# A nanobody against a Burkholderiales cytochrome c5 family protein

A methionine, flexible and hydrophobic, stood out among the charged side chains of a largely helical site on the target, a cytochrome c5 family protein from Burkholderiales. The binder was a nanobody (VHH) of 113 residues. All structures and effects on binding described here were predicted computationally, and none was measured in the laboratory.

Target sequence, possibly one domain of the protein: MTKTQSRPSISPQSITAFSPFWCGVTLAALSALTACQQPAEPGPQDEARAEQLRPQSAALAEKYERSCMVCHSRIAANAPLTGFAPAWKARLEKGMETLVRNAQQGLGSMPPGGQCADCTTEELRALVVFMAHDH

Starting nanobody: EVQLVESGGGVVQPGGSLRLSCVASRIDFSRSILAWYRQTPGNQRDWLATITSRGTASYADSVKGRFTVSRDNAKNTVYLQMNSLRPEDTALYYCRDMINEYWGQGTLVTVSS

Predicted structure:
């Protein structure tokens, strides 16, 4: 008479071994799904594109190149990359005038005027739109 | 090329209301950022309001609380609701595609004093 019914699926070794394995596999599958939903992060191709993009106006492009571009074309600067729409999406939801005001006054490591001392408010607005657009 | 057509301008008494419309064509309206400006003779165009593709609005201090920008993506149209109009609101009103840097032809608003 054996309660240890030698072939029940409840043998301590069988049950114990499979239970952790199933949890690991399930977690791995959930991790893959979670990875598909993670926010997009910029890569080398996004940085190369940011370095190529310019405003259509030659005058605005000159100001951009000597100011905003210094930080907004490099991942290492920790500023949202020009033309990388995922980085700008949440910022745009705060409103365009808020972004322009932040550029004028400075925000965190972004200096006042974005280092463009001779940019008008309208030029700053145009530059913010230019950088935020998914070219 | 982008086309922006403003309408709804006219003559209104002080304290009155007008609603301007701007119909856009040949743009990706679902990703557009659109703005309203106005211009008086001898002056630069003044920014009034911007609306993002998701409908987030921003306003110049001079019109905040009186003007409301909105959009209807099904009609490729952006609106400017203007309330409590004053004689100083008299101007040529322009719609602008901020992405492609295009201007409409303008619609005249006259607030008689």
């Amino acid at each position: 008479m054996t309660k240890t019914q030698s072939r029940p699926s409840i043998s301590p070794q069988s049950i114990t071994a499979f239970s952790p394995f199933w949890c690991g596999v399930t977690l791995a599958a959930l991790s893959a799904l979670t990875a598909c939903q993670q926010p997009a992060e910029p890569g080398p191709q996004d940085e190369a594109r940011a370095e190529q993009l310019r405003p259509q106006s030659a005058a605005l492009a000159e100001k951009y190149e000597r100011s905003c571009m210094v930080c907004h074309s490099r991942i290492a600067a920790n500023a949202p990359l020009t033309g990388f729409a995922p980085a700008w999406k949440a910022r745009l939801e705060k409103g365009m005038e808020t972004l322009v005001r932040n550029a004028q006054q400075g925000l965190g490591s972004m200096p006042p005027g974005g280092q463009c001392a001779d940019c008008t408010t309208e030029e700053l607005r145009a530059l913010v739109v230019f950088m935020a657009h998914d070219h | 090329e982008v086309q922006l057509v403003e309408s709804g301008g006219g003559v209104v008494q002080p304290g009155g209301s007008l609603r301007l419309s701007c119909v856009a064509s040949r743009i990706d309206f679902s990703r557009s950022i659109l703005a309203w400006y106005r211009q008086t003779p001898g002056n630069q165009r003044d920014w009034l309001a911007t609306i993002t593709s998701r409908g987030t609005a921003s306003y110049a201090d001079s019109v905040k609380g009186r003007f409301t920008v909105s959009r209807d993506n099904a009609k490729n149209t952006v609106y400017l609701q203007m309330n409590s109009l004053r004689p100083e609101d008299t101007a040529l009103y322009y719609c602008r595609d901020m992405i492609n840097e295009y201007w409409g032809q303008g619609t005249l608003v006259t607030v008689s004093s």

Residues were numbered sequentially along each chain, without an antibody numbering scheme. In the starting model, that methionine, target M96, lay against binder I33 and T50, while framework residues Y37 and W47 met target E122, E97 and R125. Each trial made one mutation in the reference, the best design up to that point, and was compared with it. A mutation was carried forward only if it ranked higher.

## Contacts across the three CDRs

Trial 1 introduced R96Y in binder CDR3, where the arginine formed a salt bridge with target E122. The variant ranked lower and could not be placed on the target with confidence. Tyrosine has no positive charge to offer a carboxylate, which may have contributed, although the uncertain model could not confirm this.

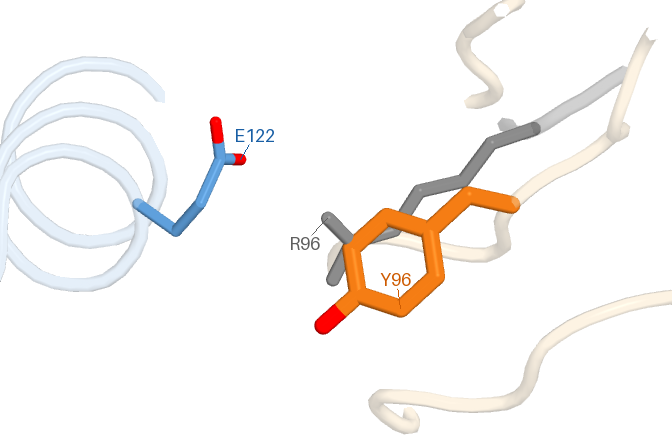
R96Y beside target E122, with the old side chain in gray, the new one in orange and target residues in blue. Dashes in these pictures mark polar contacts in a single prediction; only those that persist from model to model count as bonds in the text.

In trial 2, R31I replaced a CDR1 arginine that formed a salt bridge with target D134 and hydrogen-bonded to its backbone. The result was a predicted loss, and no reliable binding geometry emerged. Isoleucine can make neither side-chain interaction and presumably offered nothing in exchange.

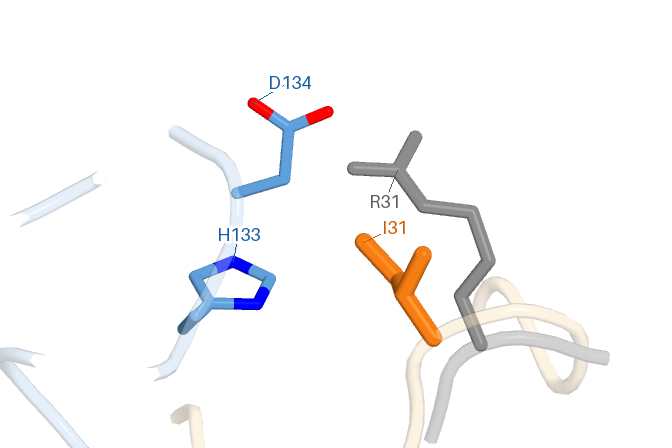
R31I near target H133 and D134.

Trial 3 made T50P in CDR2, at a threonine resting against target M96. The modelled interaction got weaker, and the arrangement of the complex was doubtful. This position typically lies in a β-strand, which proline, lacking a backbone NH, could have distorted.

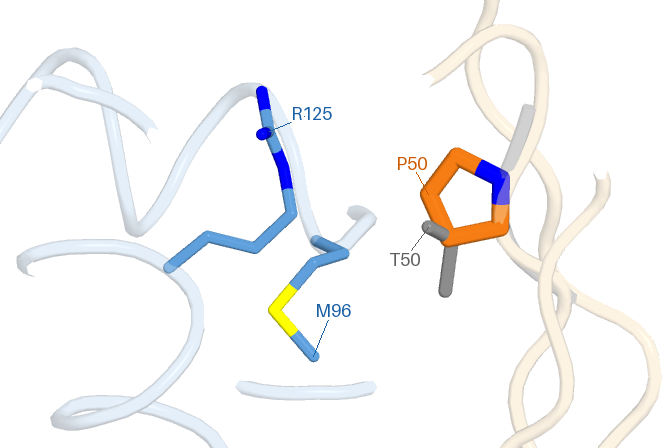
T50P laid onto the earlier design's pose, with target M96 and R125.

E101S, in trial 4, shortened a CDR3 glutamate that only grazed target Q56 and S57. This design ranked lower, with no dependable placement on the target. The glutamate's faint contacts did not explain the result.

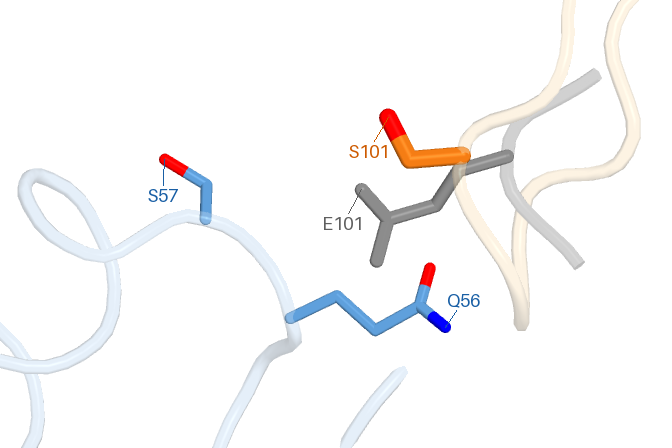
E101S next to target Q56 and S57.

## CDR1 and CDR3 near the target's C-terminal helix

Trial 5 tested I33V, removing one carbon from a CDR1 side chain that leaned on target M96. The modelled interaction got stronger, and the variant became the reference. V33 lay against target V129 and H133 instead, while binder R31 gained a hydrogen bond to the backbone of target H135 and binder N100 gained one to target Q56. The smaller hydrophobic residue seemed to let the nanobody settle differently, closer to the target's C-terminal end.

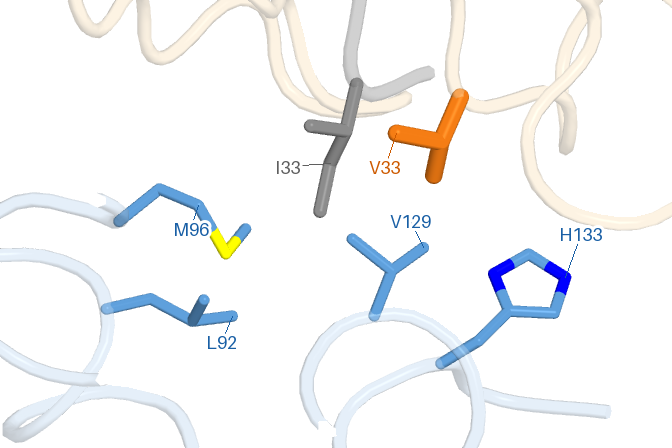
I33V among target L92, M96, V129 and H133.

In trial 6, M98A truncated a CDR3 methionine that covered target R125 and V129. A predicted loss followed. The alanine only brushed V129, and the salt bridge from binder R96 to target E122 disappeared, as did a hydrogen bond from binder E101 to target S57. The long nonpolar side chain had probably both buried the helix surface and steadied the rest of CDR3.

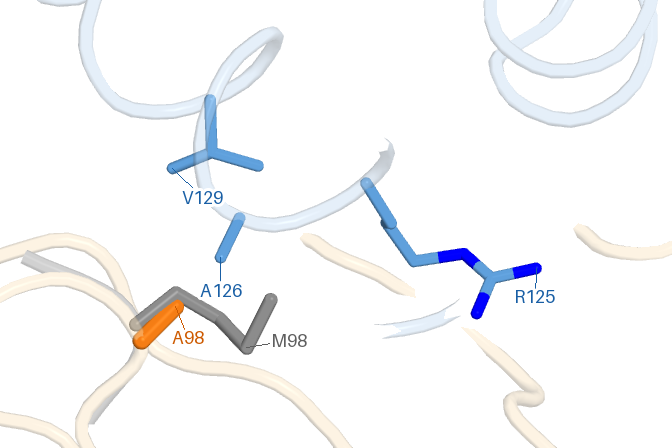
M98A facing target R125, A126 and V129.

Trial 7 applied E101Q to the binder glutamate, which by then hydrogen-bonded to target S57 and to the backbone of Q56 and S57. The ranking was essentially unchanged, so the glutamate stayed. Q101 rested on target L60 instead, binder S58 met target G95, and binder D61 came close to the similarly charged target E97. The negative charge at position 101 thus appeared dispensable, perhaps because other contacts compensated.

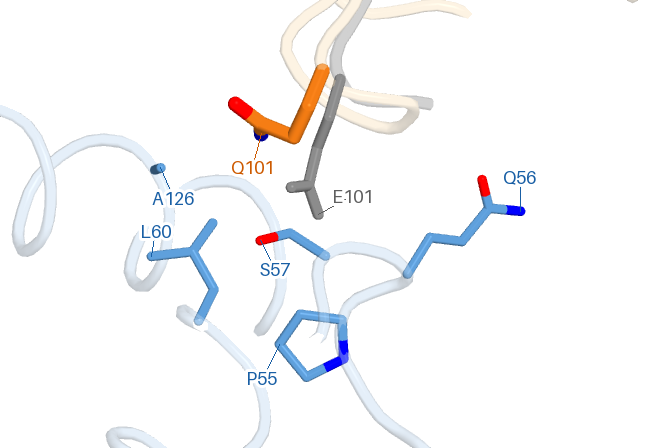
E101Q with target P55, Q56, S57, L60 and A126.

R31P was the mutation in trial 8. In the reference, this binder arginine hydrogen-bonded to the backbone of target D134 and H135, and its own main chain bonded to target H133. The variant ranked higher and became the new reference. Proline kept the main-chain bond to H133, and binder D61 gained a backbone hydrogen bond to target E97, despite their like charges lying close together. Proline may have held CDR1 in a suitable shape, as isoleucine would not, though R31I had been tested before I33V was present.

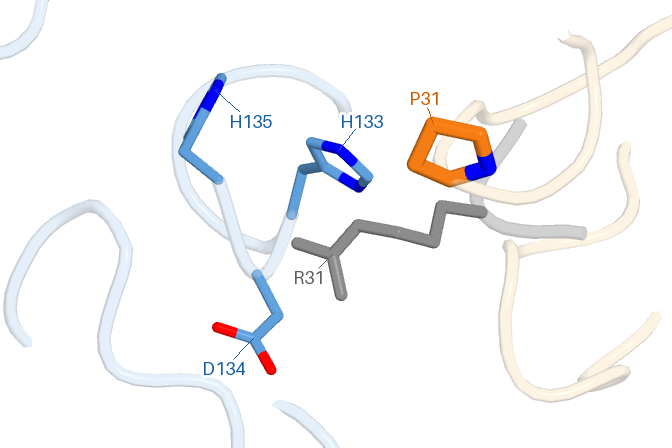
R31P alongside target H133, D134 and H135.

## The CDR2 and CDR3 sides of the interface

Trial 9 removed a methyl group in CDR2 through T56S, at a threonine in glancing contact with target L92 and E93. The modelled interaction got weaker. Serine made no persistent target contact, and binder V33 lost target H133, W47 lost target M96, and R54 lost a salt bridge to target D134. These scattered changes suggested a shift of the whole binder, which the threonine's marginal contacts did not readily explain.

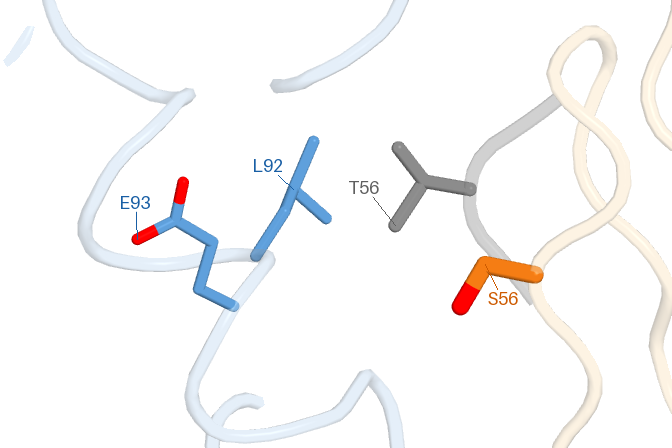
T56S near target L92 and E93.

In trial 10, I99V shortened a CDR3 isoleucine that lay against target H133 and H135. The predicted loss was large. Valine reached H133 but not H135, and the backbone bond from binder D61 to target E97 was gone. Isoleucine's extra carbon may have been needed to span both histidines. The same substitution that had brought a predicted gain at binder position 33 therefore had the opposite effect here.

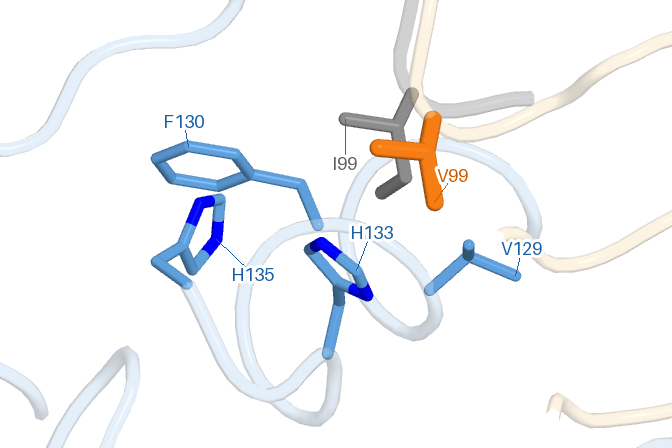
I99V with target V129, F130, H133 and H135.

Trial 11 exchanged one positive residue for another with R54K, in CDR2, where the arginine was paired with target D134. The variant ranked about level with the reference and was not kept. Lysine found no lasting partner on the target, so the salt bridge probably contributed little, as is common for ion pairs exposed to water.

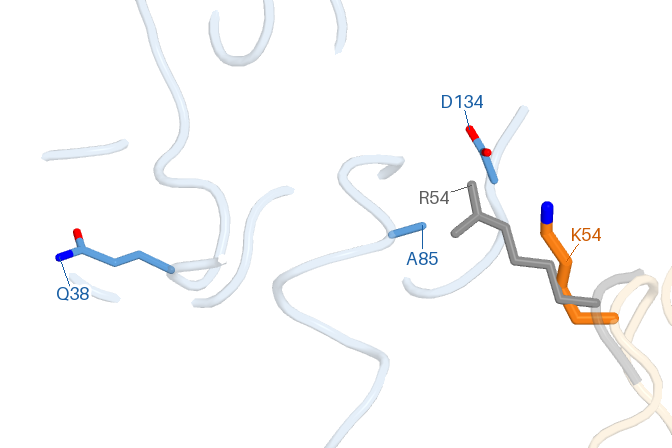
R54K with target Q38, A85 and D134.

S58D, in trial 12, placed a carboxylate at a CDR2 serine touching target M96. There was no clear predicted gain or loss, and the serine remained. The aspartate contacted target G95 and M96 and hydrogen-bonded to the backbone of M96 and E97. However, binder W47 lost target M96, and binder D61 moved away from target E97, giving up both a hydrogen bond and a potential repulsion. The changes plausibly cancelled out.

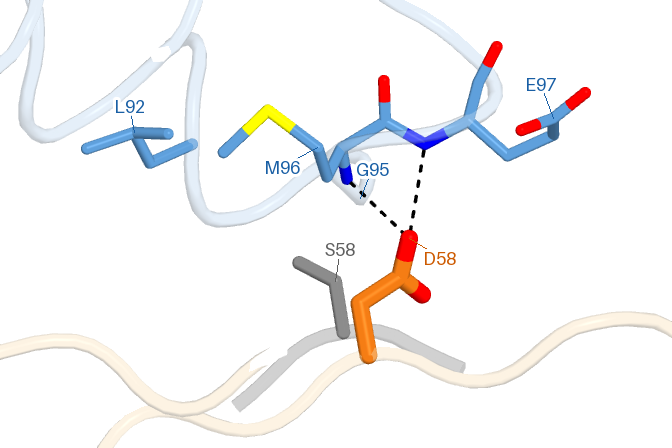
S58D beside target L92, G95, M96 and E97.

Trial 13 introduced R96P at the binder's CDR3 arginine, which by this stage made only fleeting contact with target E122. The design ranked far lower, and its position on the target was uncertain. So faint a contact hardly accounted for the result. Since tyrosine had also ranked lower here, the arginine may have supported the base of CDR3 or complemented the nearby negative charge, with proline adding backbone strain.

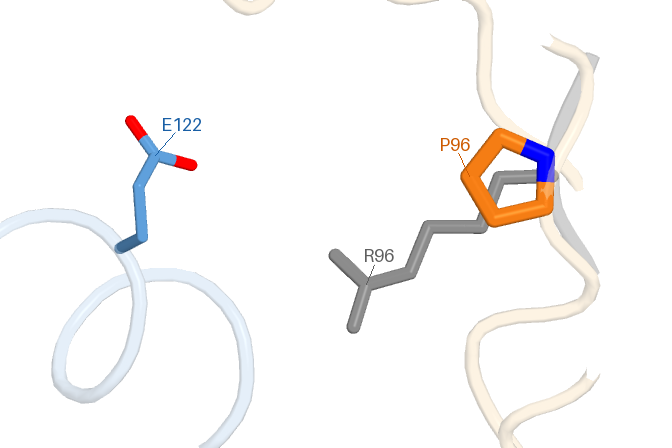
R96P opposite target E122.

## The helical face and its rim

In trial 14, T50L enlarged a CDR2 threonine that now only skimmed target M96. The outcome was a predicted gain, and the variant took over as the reference. Leucine made firm contact with the methionine, although binder M98 no longer covered target R125. A longer nonpolar side chain that is comfortable in a β-strand probably filled space the threonine had left open.

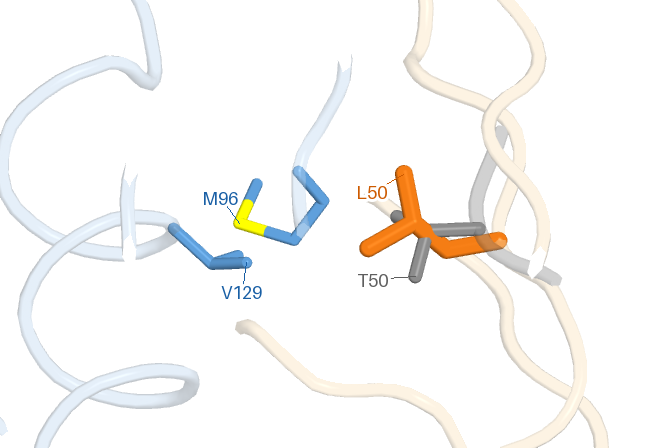
T50L with target M96 and V129.

Trial 15 put an aromatic ring at the same binder position with L50F, replacing the leucine that sat against target M96. The variant ranked lower. Phenylalanine touched target L92, M96 and V129, but binder S58 lost its contact with M96. The rigid ring may have been too bulky, widening its own footprint while displacing a neighbor.

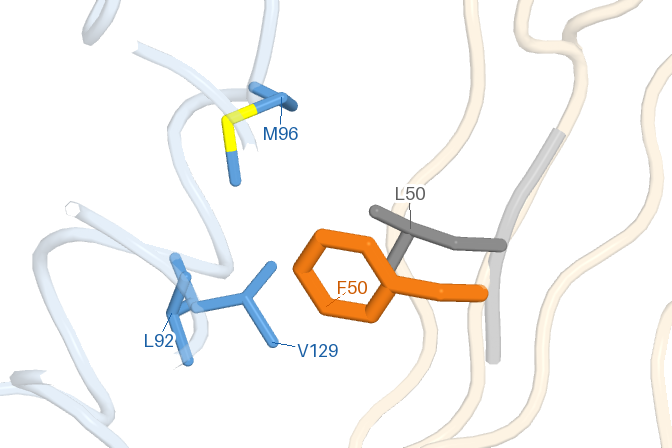
L50F among target L92, M96 and V129.

Trial 16 repeated T56S in the leucine-containing reference, where the binder threonine rested on target L92. The modelled interaction was about as strong as before, and the threonine was retained. Serine again made no persistent target contact. The contrast with trial 9 suggested that the effect depended on context, perhaps because binder L50 now steadied CDR2.

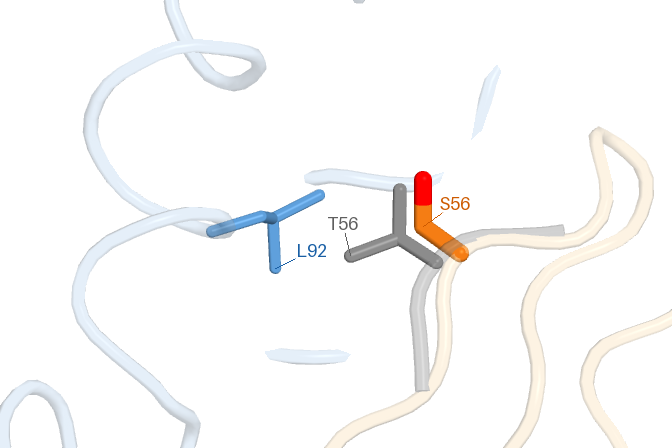
T56S next to target L92.

V33Q, in trial 17, put a longer, polar side chain in place of the CDR1 valine lying against target V129 and H133. The modelled interaction got much weaker. Glutamine kept both contacts and added a hydrogen bond to the V129 backbone, but the surrounding interface rearranged. Binder P31 lost its bond to target H133, and binder L50 and S58 left target M96 for V129 and the L92 backbone, respectively, while binder R54 lay against target D134. Consistent with valine outranking isoleucine, this position seemed to have little room for a larger residue.

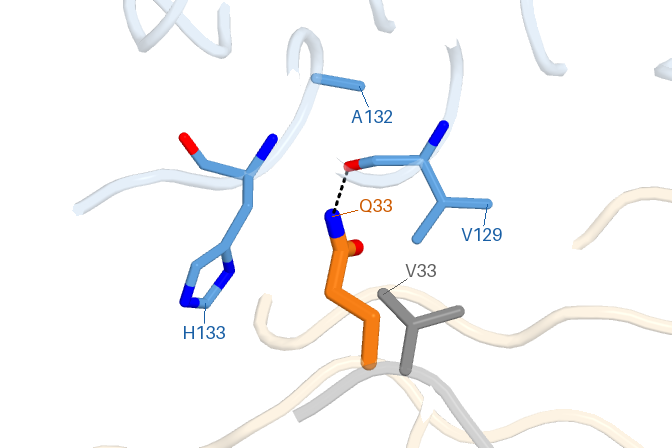
V33Q with target V129, A132 and H133.

Trial 18 made E101T at the CDR3 glutamate, which touched target S57 and hydrogen-bonded to the backbone of Q56 and S57. The ranking hardly moved, and the mutation was not adopted. Threonine only grazed Q56, implying that the glutamate's bonds added little in this reference. The lower rank of serine in the starting design remained unexplained.

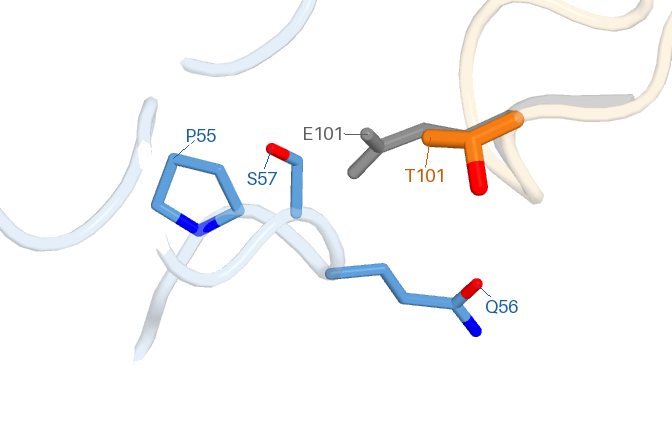
E101T near target P55, Q56 and S57.

## The assembled interface

The best design was the reference from trial 14, carrying R31P, I33V and T50L. It ranked far higher than the starting nanobody, and its interface was predicted with confidence.

Final nanobody: EVQLVESGGGVVQPGGSLRLSCVASRIDFSPSVLAWYRQTPGNQRDWLALITSRGTASYADSVKGRFTVSRDNAKNTVYLQMNSLRPEDTALYYCRDMINEYWGQGTLVTVSS

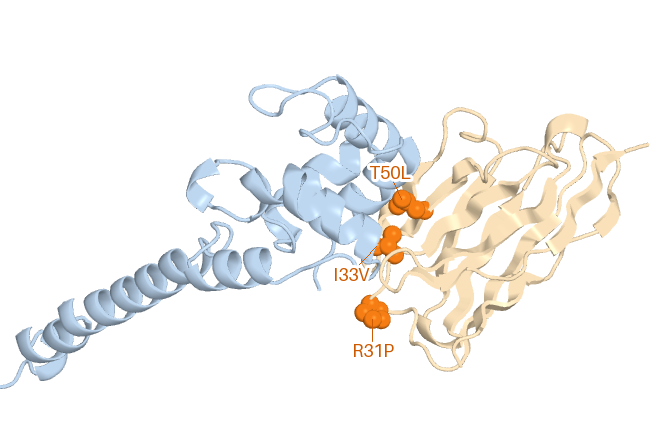
The whole final complex, with the target in pale blue, the binder in pale orange and the side chains that differ from the start as orange spheres.

The predictions favored closely fitted nonpolar side chains over target M96, V129 and H133. On the binder, that meant leucine at position 50 against the methionine, a compact valine at 33, methionine at 98 over V129, and isoleucine at 99 beside H133. Proline was favored at binder position 31, where the main chain supplied the hydrogen bond, and arginine at 96 despite its faint final contact. Binder Y37 and W47 met target E122 and the M96, E97 and R125 patch, respectively, but were never varied.

The rim appeared more tolerant: binder K54, D58, Q101 and T101 made little predicted difference, whereas serine at 56 or 101 ranked lower in at least one background. The predictions argued against shortening binder residues 98 and 99, placing glutamine at 33, phenylalanine at 50 or isoleucine at 31, and putting proline or tyrosine at 96 or proline at 50. Overall, they favored side chains sized to preserve their neighbors' contacts over those that simply added contacts of their own.